# Designing a minibinder against Cu-Zn superoxide dismutase

How does a helical binder grip a surface made mostly of charged loops? This site on eukaryotic Cu-Zn superoxide dismutase mixes lysines, acidic side chains and exposed backbone with few hydrophobic residues, so a binder must compete with water for almost every contact.

The target: MVQAVAVLKGDAGVSGVVKFEQASESEPTTVSYEIAGNSPNAERGFHIHEFGDATNGCVSAGPHFNPFKKTHGAPTDEVRHVGDMGNVKTDENGVAKGSFKDSLIKLIGPTSVVGRSVVIHAGQDDLGKGDTEESLKTGNAGPRPACGVIGLTN

The starting 94-residue binder: DEEEEEELREKEAEFLEILKNIAEMFAKRVKDSPEFRELLKELVELGEKHPEALFEMLIVLKKVYNKAKDPEGIREAAKQLRGFLKRIRERYGQ

In silico complex, binder last:
């Protein structure tokens, strides 16, 4: 069992915690989250970005984590970035809370997401369904109000 | 300028690599259709020859890949891909 956590922080009043659990490399990773301070009743892009680098806020996190070199997609798509976690939904208080399992996100092995970043976006991810270059790269999810490095925990 | 041209070439090389990866995934799914595998090969060849069309090719390839999950979807994907390739060939006089 490997466990990791990202504490999301930023300048726009968005904050939260994202937790990861993986029993073994062959098992899916459970991702759970509670993120506050977003707009109420909205969907917001939620991605793992390549670099755990906070030297320039969330910009230095770089692009989506994409070790297999594919275009951006929905988490249910076969053609997606490893970091493509889709959207989280906020309630009437601007809180997004939930969990899911993912078979491409790993904490163990050569494509481990440990040491990379989670980013929550200010816009909705179009899930790679737009007819633009930006849709294939980022899902048009927009600015990055909060992010956090994925670190091992107990 | 020269820096912008180099950035464009790098982006086009990245898109071509992605196109090849997705086409290979698709070819495995349609291994029993030599005609479809030939369409995929033609798409990649046109992408190598006309890198300015790679983005458009990626959009189409991704869309038809997501359709092609059963025999009916595979037939529809082939029809759509065939029509797209005809339009690309006409655009470049081929």
């Amino acid at each position: 069992m490997v466990q990791a956590v990202a504490v999301l922080k930023g300048d726009a009043g968005v904050s939260g915690v994202v937790k990861f659990e993986q029993a073994s490399e062959s098992e899916p990773t459970t991702v759970s989250y509670e993120i506050a301070g977003n707009s109420p009743n909205a969907e917001r892009g939620f991605h793992i970005h390549e670099f755990g680098d906070a030297t320039n806020g969330c910009v230095s996190a770089g692009p989506h984590f994409n070790p297999f070199k594919k275009t951006h997609g929905a988490p249910t798509d076969e053609v997606r970035h490893v970091g493509d976690m889709g959207n989280v939904k906020t309630d009437e208080n601007g809180v997004a809370k939930g969990s899911f399992k993912d078979s491409l996100i790993k904490l163990i092995g050569p494509t481990s997401v440990v040491g990379r970043s989670v980013v929550i976006h200010a816009g909705q991810d179009d899930l790679g369904k737009g007819d633009t270059e930006e849709s294939l790269k980022t899902g048009n999810a927009g600015p990055r109000p909060a992010c956090g490095v994925i670190g091992l925990t107990n | 300028d020269e820096e912008e041209e180099e950035e464009l070439r790098e982006k086009e090389a990245e898109f071509l690599e992605i196109l090849k990866n997705i086409a290979e995934m698709f070819a495995k799914r349609v291994k029993d259709s030599p005609e479809f595998r030939e369409l995929l090969k033609e798409l990649v060849e046109l992408g190598e020859k006309h890198p300015e069309a790679l983005f458009e090719m990626l959009i189409v390839l991704k869309k038809v890949y997501n359709k092609a999950k059963d025999p009916e979807g595979i037939r529809e994907a082939a029809k759509q891909l065939r029509g797209f390739l005809k339009r690309i060939r006409e655009r470049y006089g081929q």

All structures and binding outcomes here are computational estimates, not measurements. Each mutant is built from and compared with the parent, the best design so far.

## M25R+F55Y

What happens if helix 1 gains a charge and helix 3 a hydroxyl?

Prediction: The pair is expected to reduce affinity greatly. In the parent, M25 rests against target K70 and E78, and F55 against target T132, E133 and L136. The mutant cannot be placed reliably, leaving the cause unresolved.

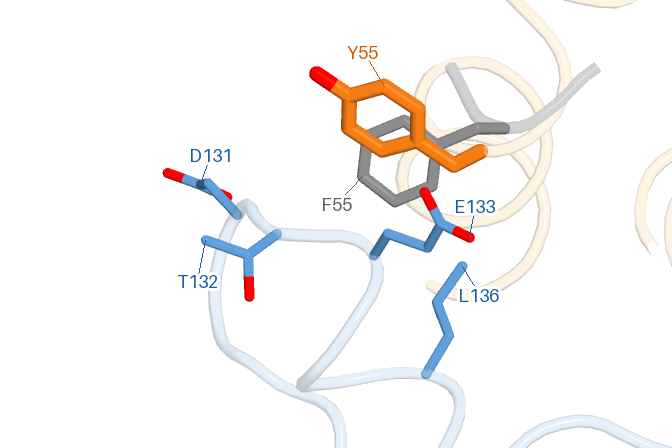
F55Y near target D131, T132, E133 and L136, with the old side chain gray, the new orange and target residues blue. Here and below, any dashes link polar atoms that lie close in one sampled model; a bond that most other predictions lack is treated as absent in the text.

## F15Q+F55L

What if phenylalanines on helices 1 and 3 become glutamine and leucine?

Prediction: This is expected to enhance affinity, and the mutant becomes the parent. F15 lay against target E133 and K137, whereas Q15 only grazes E133; L55 keeps E133 alone. Perhaps this charged patch poorly repays burial under aromatic rings.

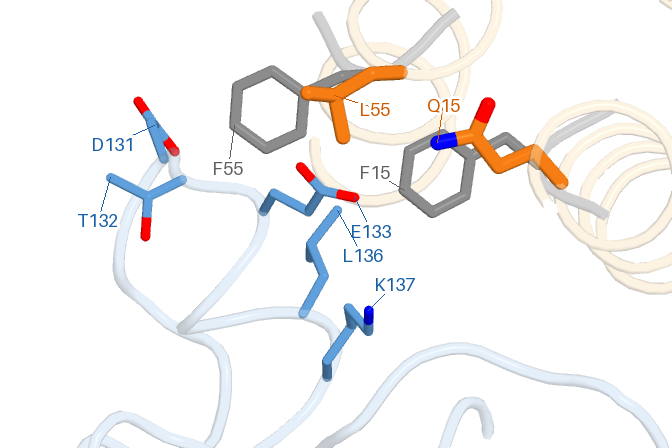
F15Q+F55L beside target T132, E133, L136 and K137.

## I59R+K63A

Suppose helix 3's positive charge moves from position 63 to 59: what follows?

Prediction: A large loss of affinity is expected. The parent's I59 touches target D131 while its K63 forms a salt bridge there. No dependable binding mode emerges, suggesting that a nearby arginine cannot simply replace this arrangement.

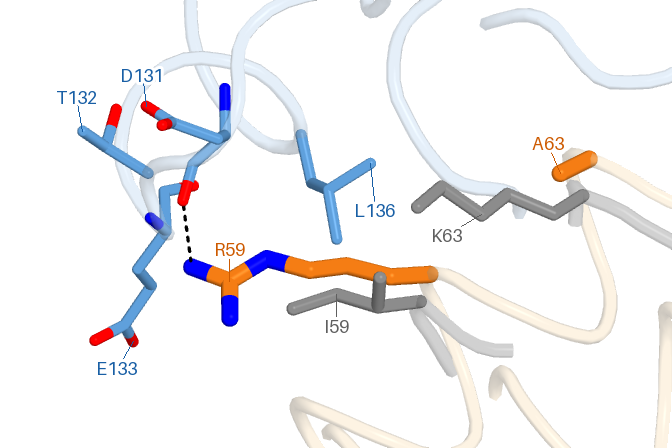
I59R+K63A near target D131 and L136.

## E17W+N21Y

How do aromatics fare at two polar positions on helix 1?

Prediction: They are expected to reduce affinity sharply. Binder E17 lies against target K69, and binder N21 hydrogen-bonds to the backbone of target F68 and K69. The mutant's placement is uncertain, but a ring probably cannot reproduce that small amide's geometry.

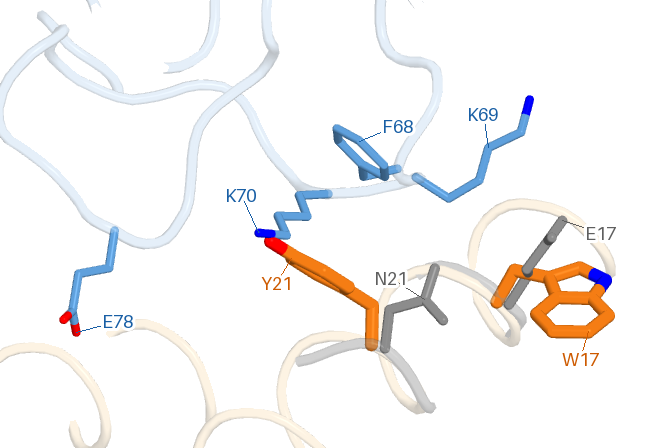
E17W+N21Y laid onto the parent's pose, near target F68, K69 and K70.

## M25H+L55G+K62I+K63L

What if two helix 3 lysines turn hydrophobic, alongside a new histidine and glycine?

Prediction: Expected affinity falls steeply, and no convincing complex forms. The mutations remove K62, which bonds to the backbone of target H72 and G128, and K63, the partner of target D131. Glycine may also loosen helix 3, but the effects cannot be separated.

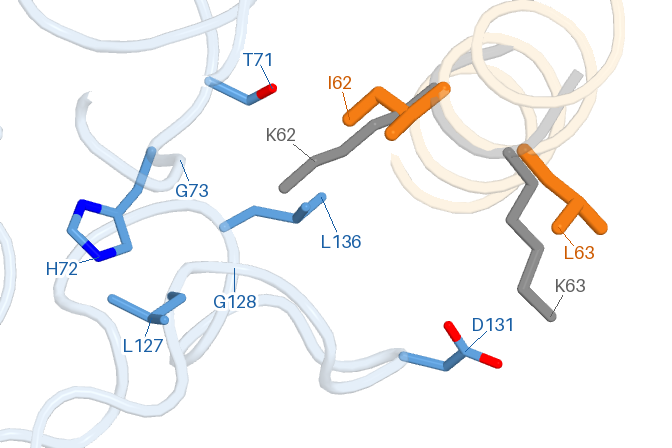
K62I+K63L laid onto the parent's pose, near target H72, G128 and D131.

## L55V+Y65V

What do two valines do on helix 3?

Prediction: They are expected to enhance affinity, and both are carried forward. V55 still touches target E133; V65 keeps target V79 but surrenders tyrosine's hydrogen bond to target E78. Binder Q15 now hydrogen-bonds to E133 and binder L58 meets target T71, so smaller side chains may let neighbours settle.

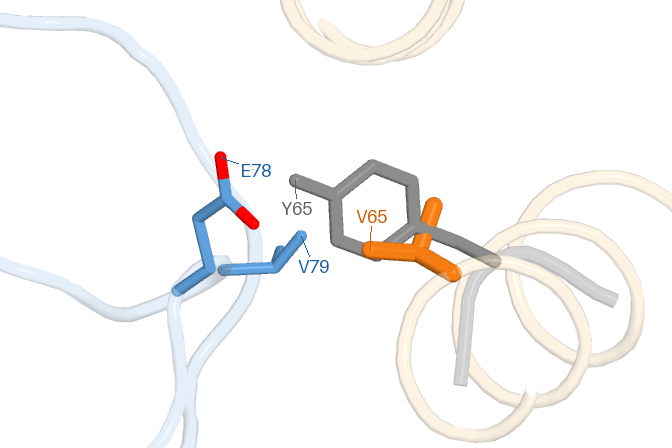
Y65V beside target E78 and V79.

## K11R+V65L

Do conservative mutations on helices 1 and 3 matter?

Prediction: Affinity is expected to stay about level, so the parent stands. R11 preserves lysine's salt bridge to target E133, plausibly because the charge is retained. L65 only brushes target E78 and V79, where valine sat against V79.

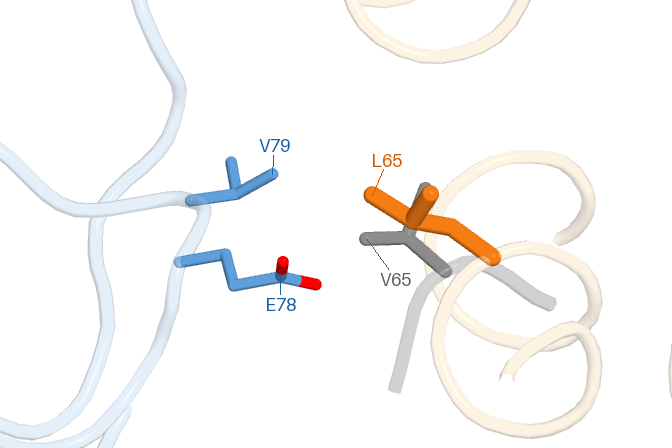
V65L beside target E78 and V79.

## E12Y+A27M+V55F+V65Y

What if helix 3 regains its original aromatics while helix 1 takes two larger residues?

Prediction: The combination is expected to reduce affinity. F55 spreads across target D131, T132, E133 and L136, and Y65 recovers its bond to target E78. Binder positions 12 and 27 make no lasting target contact before or after. Contacts expand, so they do not explain the loss.

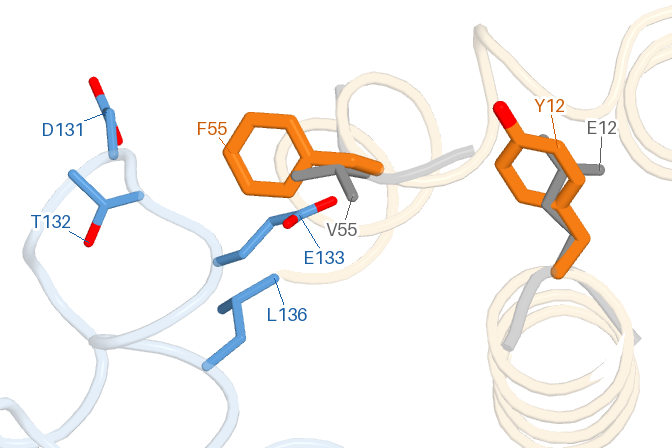
E12Y+V55F with target D131, T132, E133 and L136.

## K11F+E17A

How does helix 1 respond when two charges become nonpolar?

Prediction: Much weaker binding is expected. F11 touches target E133 but cannot form lysine's salt bridge, A17 lets go of target K69, and binder Q15 loses its hydrogen bond. Matching the target's charges appears to matter.

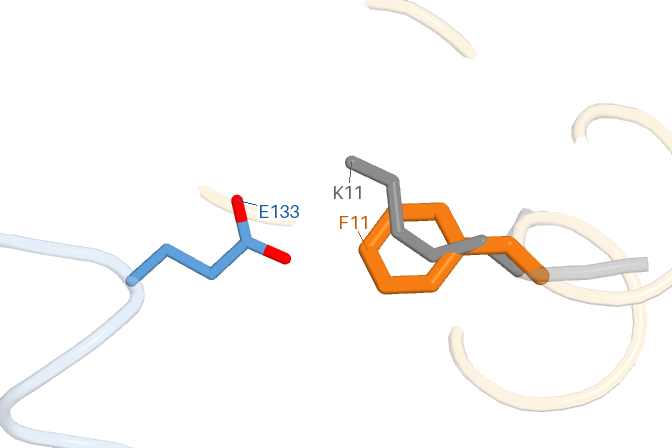
K11F beside target E133.

## Q15A+I22P

What comes of alanine and proline in helix 1?

Prediction: These are expected to reduce affinity greatly. A15 loses the hydrogen bond to target E133, P22 loses the contact with target V79, and the binder docks differently. Proline, lacking a backbone amide hydrogen, may distort the helix.

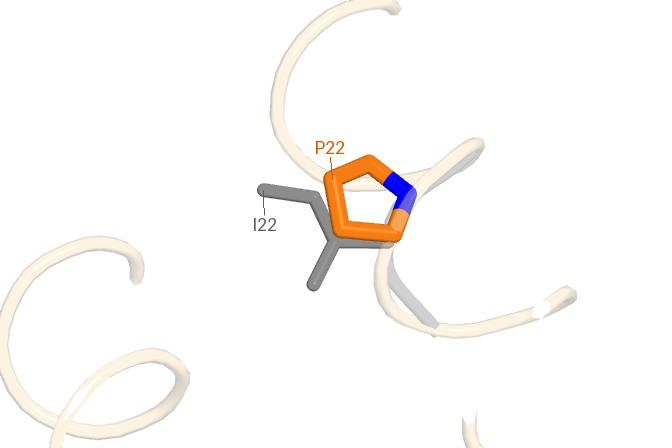
I22P with the parent laid onto the new pose, and no target residue close enough to draw.

## N21V+I22Y+K62H+K63W

What about a valine and three rings across helices 1 and 3?

Prediction: Modelled affinity drops far below the parent's, with no trustworthy placement. The side chains that bonded to target backbone, N21 and K62, are gone, as is K63's charge beside target D131. Lost polar pairing or crowding could be responsible.

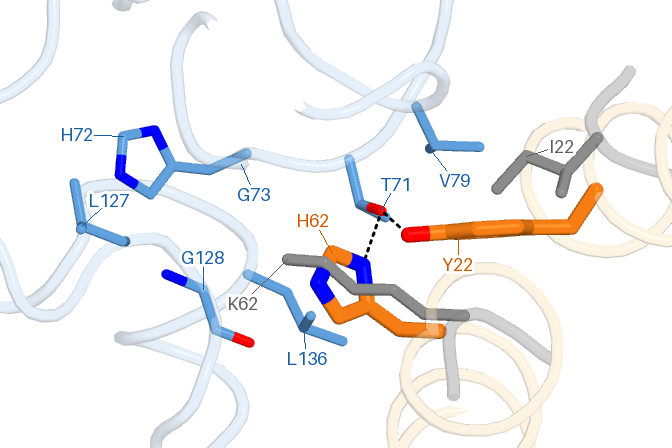
I22Y+K62H near target H72, V79 and G128.

## Q15H+N21W

And if two helix 1 amides become rings?

Prediction: The exchange is expected to reduce affinity severely. The parent's Q15 bonds to target E133 and its N21 to the backbone of target F68 and K69; the mutant finds no reliable position. Every mutant replacing N21 fares badly, although none isolates it.

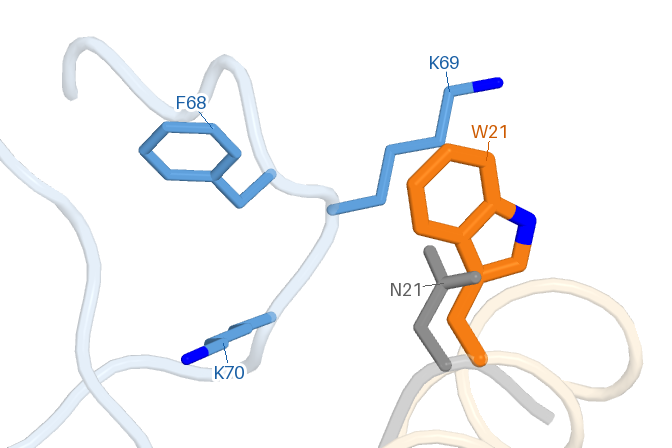
N21W beside target F68, K69 and K70.

## I18Y+V65F

What if aromatics replace branched side chains on helices 1 and 3?

Prediction: Little change in affinity is expected, and the parent stays. Y18 keeps isoleucine's contacts with target K69 and K70, adding target T71 and a hydrogen bond to target N66. F65 touches target E78 as well as V79. The extra contacts bring no evident benefit.

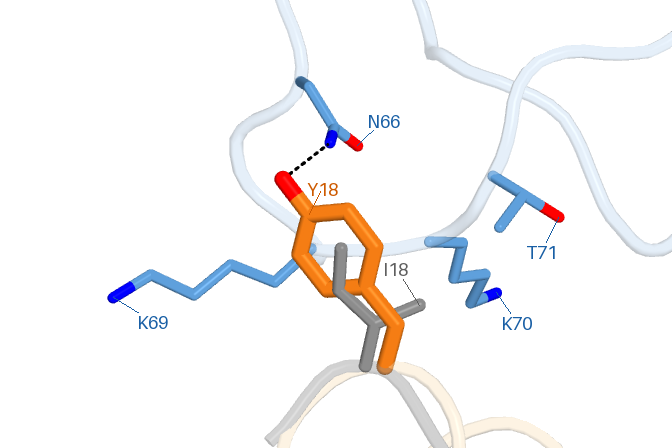
I18Y beside target N66, K69, K70 and T71.

## K11Y+I18Q+V55R+I59H

How do four new hydrogen-bonding side chains fare across these helices?

Prediction: They are expected to reduce affinity substantially. Y11 bonds to target E133, while Q18, R55 and H59 bond to target backbone at K70, D131 and G130, respectively. However, the salt bridges from binder positions 11 and 63 disappear, along with Q15's bond. The new bonds may not repay those losses.

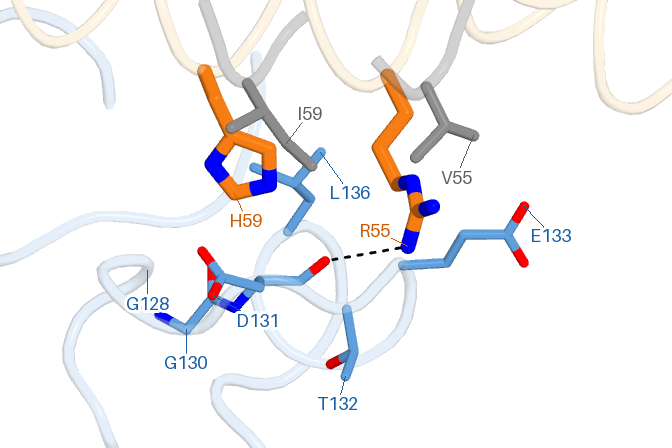
V55R+I59H near target G130, D131, E133 and L136.

## K62I+V65W

What does a more hydrophobic helix 3 do?

Prediction: Expected affinity is essentially unchanged, and neither mutation is kept. I62 trades backbone bonds at target H72 and G128 for contact with target V79, while W65 covers target E78 and V79. New packing may offset the lost bonds, so binder K62 appears replaceable.

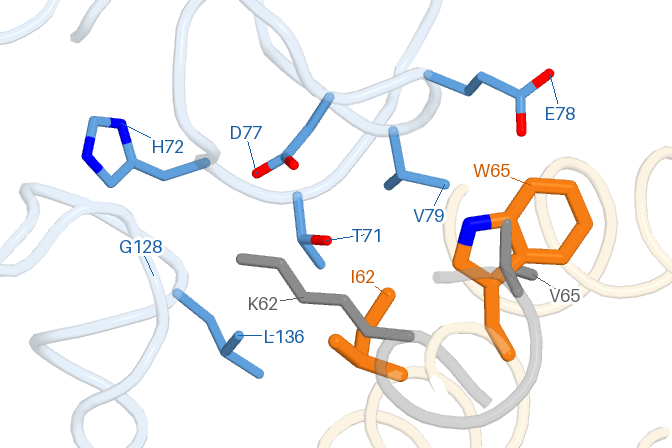
K62I+V65W near target H72, E78, V79 and G128.

## K11R+I18Y+K41R+K62R

What if a lysine in each of three helices becomes arginine, with tyrosine at 18?

Prediction: This set is expected to enhance affinity and becomes the parent. R62 gains a salt bridge to target D77 and bonds to the backbone of target L127 and G128. R11 retains target E133, Y18 bonds to target N66, and R41, on helix 2, makes no persistent target contact. Since K11R and I18Y appeared in neutral mutants, R62's broad guanidinium group is the likeliest contributor, though it is never tested alone.

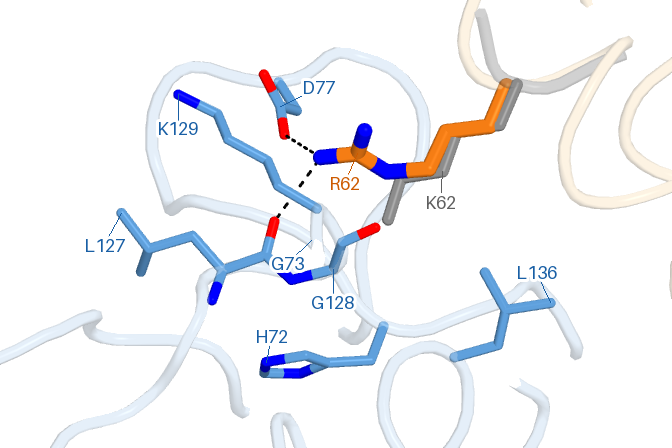
K62R near target H72, D77, L127 and G128.

## Y18I+A23S+E56K+N66A

What happens when isoleucine returns to 18, with three other mutations on helices 1 and 3?

Prediction: Affinity is expected to hold roughly steady, leaving the parent in place. I18 loses the bond to target N66 but keeps target K69 and K70, suggesting that tyrosine is optional. Binder positions 23 and 56 lack steady target contacts, and the binder's own N66 only skimmed target D77 and E78.

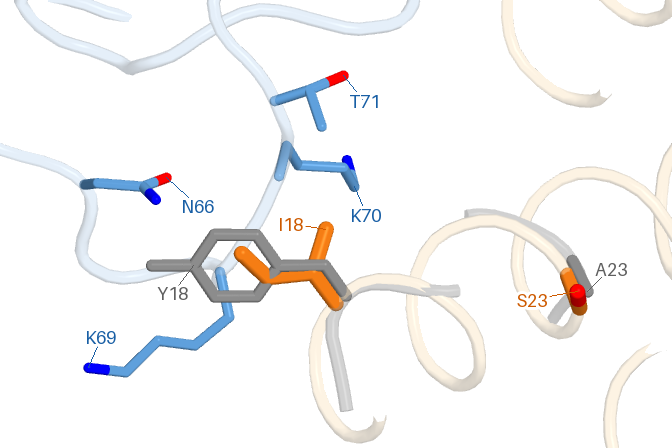
Y18I+A23S with target N66, K69, K70 and T71.

## L58T+R62Q

How do two neutral polar residues fare on helix 3?

Prediction: They are expected to reduce affinity greatly. Q62 bonds to target T71 and the G128 backbone but loses the salt bridge to target D77. T58 touches target L136 instead of T71, and binder Y18 and I22 lose target K70. Both lost charge and rearranged packing may contribute.

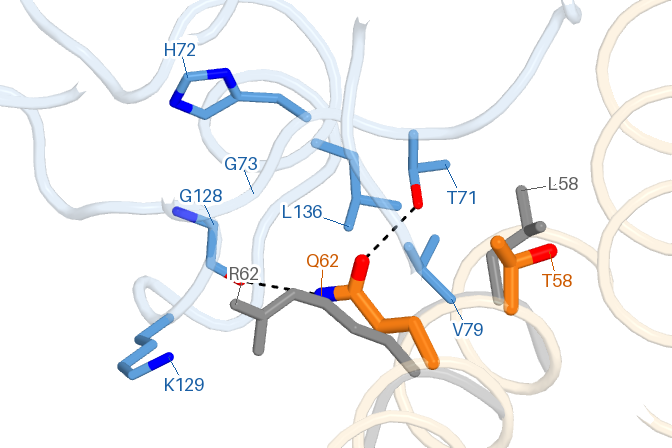
L58T+R62Q near target T71, V79, G128 and L136.

## The final design

The best design is the K11R+I18Y+K41R+K62R mutant, which also inherits F15Q, F55V and Y65V relative to the start. It is expected to bind far more strongly than the starting binder, and its interface is modelled with confidence.

Its sequence: DEEEEEELREREAEQLEYLKNIAEMFAKRVKDSPEFRELLRELVELGEKHPEALVEMLIVLRKVVNKAKDPEGIREAAKQLRGFLKRIRERYGQ

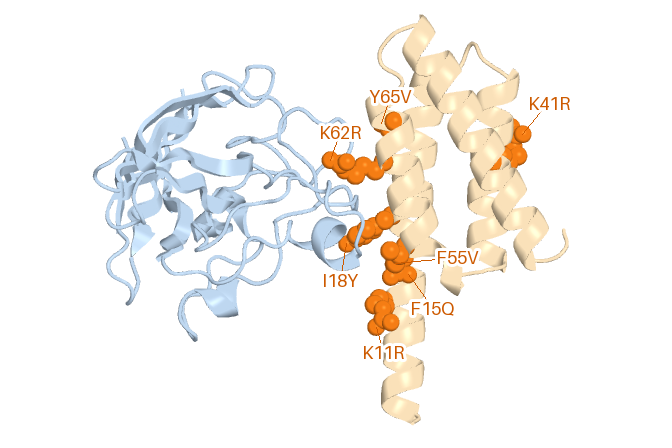
The final complex, with the target pale blue, the binder pale orange and side chains that differ from the start as orange spheres.

## What does this target want?

The predictions favor positive side chains facing the target's acids: lysine or arginine at binder position 11 for E133, arginine at 29 for E78, arginine at 62 for D77, and lysine at 63 for D131. They also favor glutamate at 17 beside target K69, and amides at 15 and 21 for target E133 and the F68–K69 backbone.

Nonpolar residues at binder positions 22, 25, 58 and 59 supply the packing. Valines suit 55 and 65, although 65 accepts larger residues in some combinations, and 18 takes isoleucine or tyrosine.

Because the mutations came in groups, the cautions are inferences: the predictions disfavor proline within helix 1, replacing N21, removing the charge at 11 or 63, and adding bulk merely to make more contacts.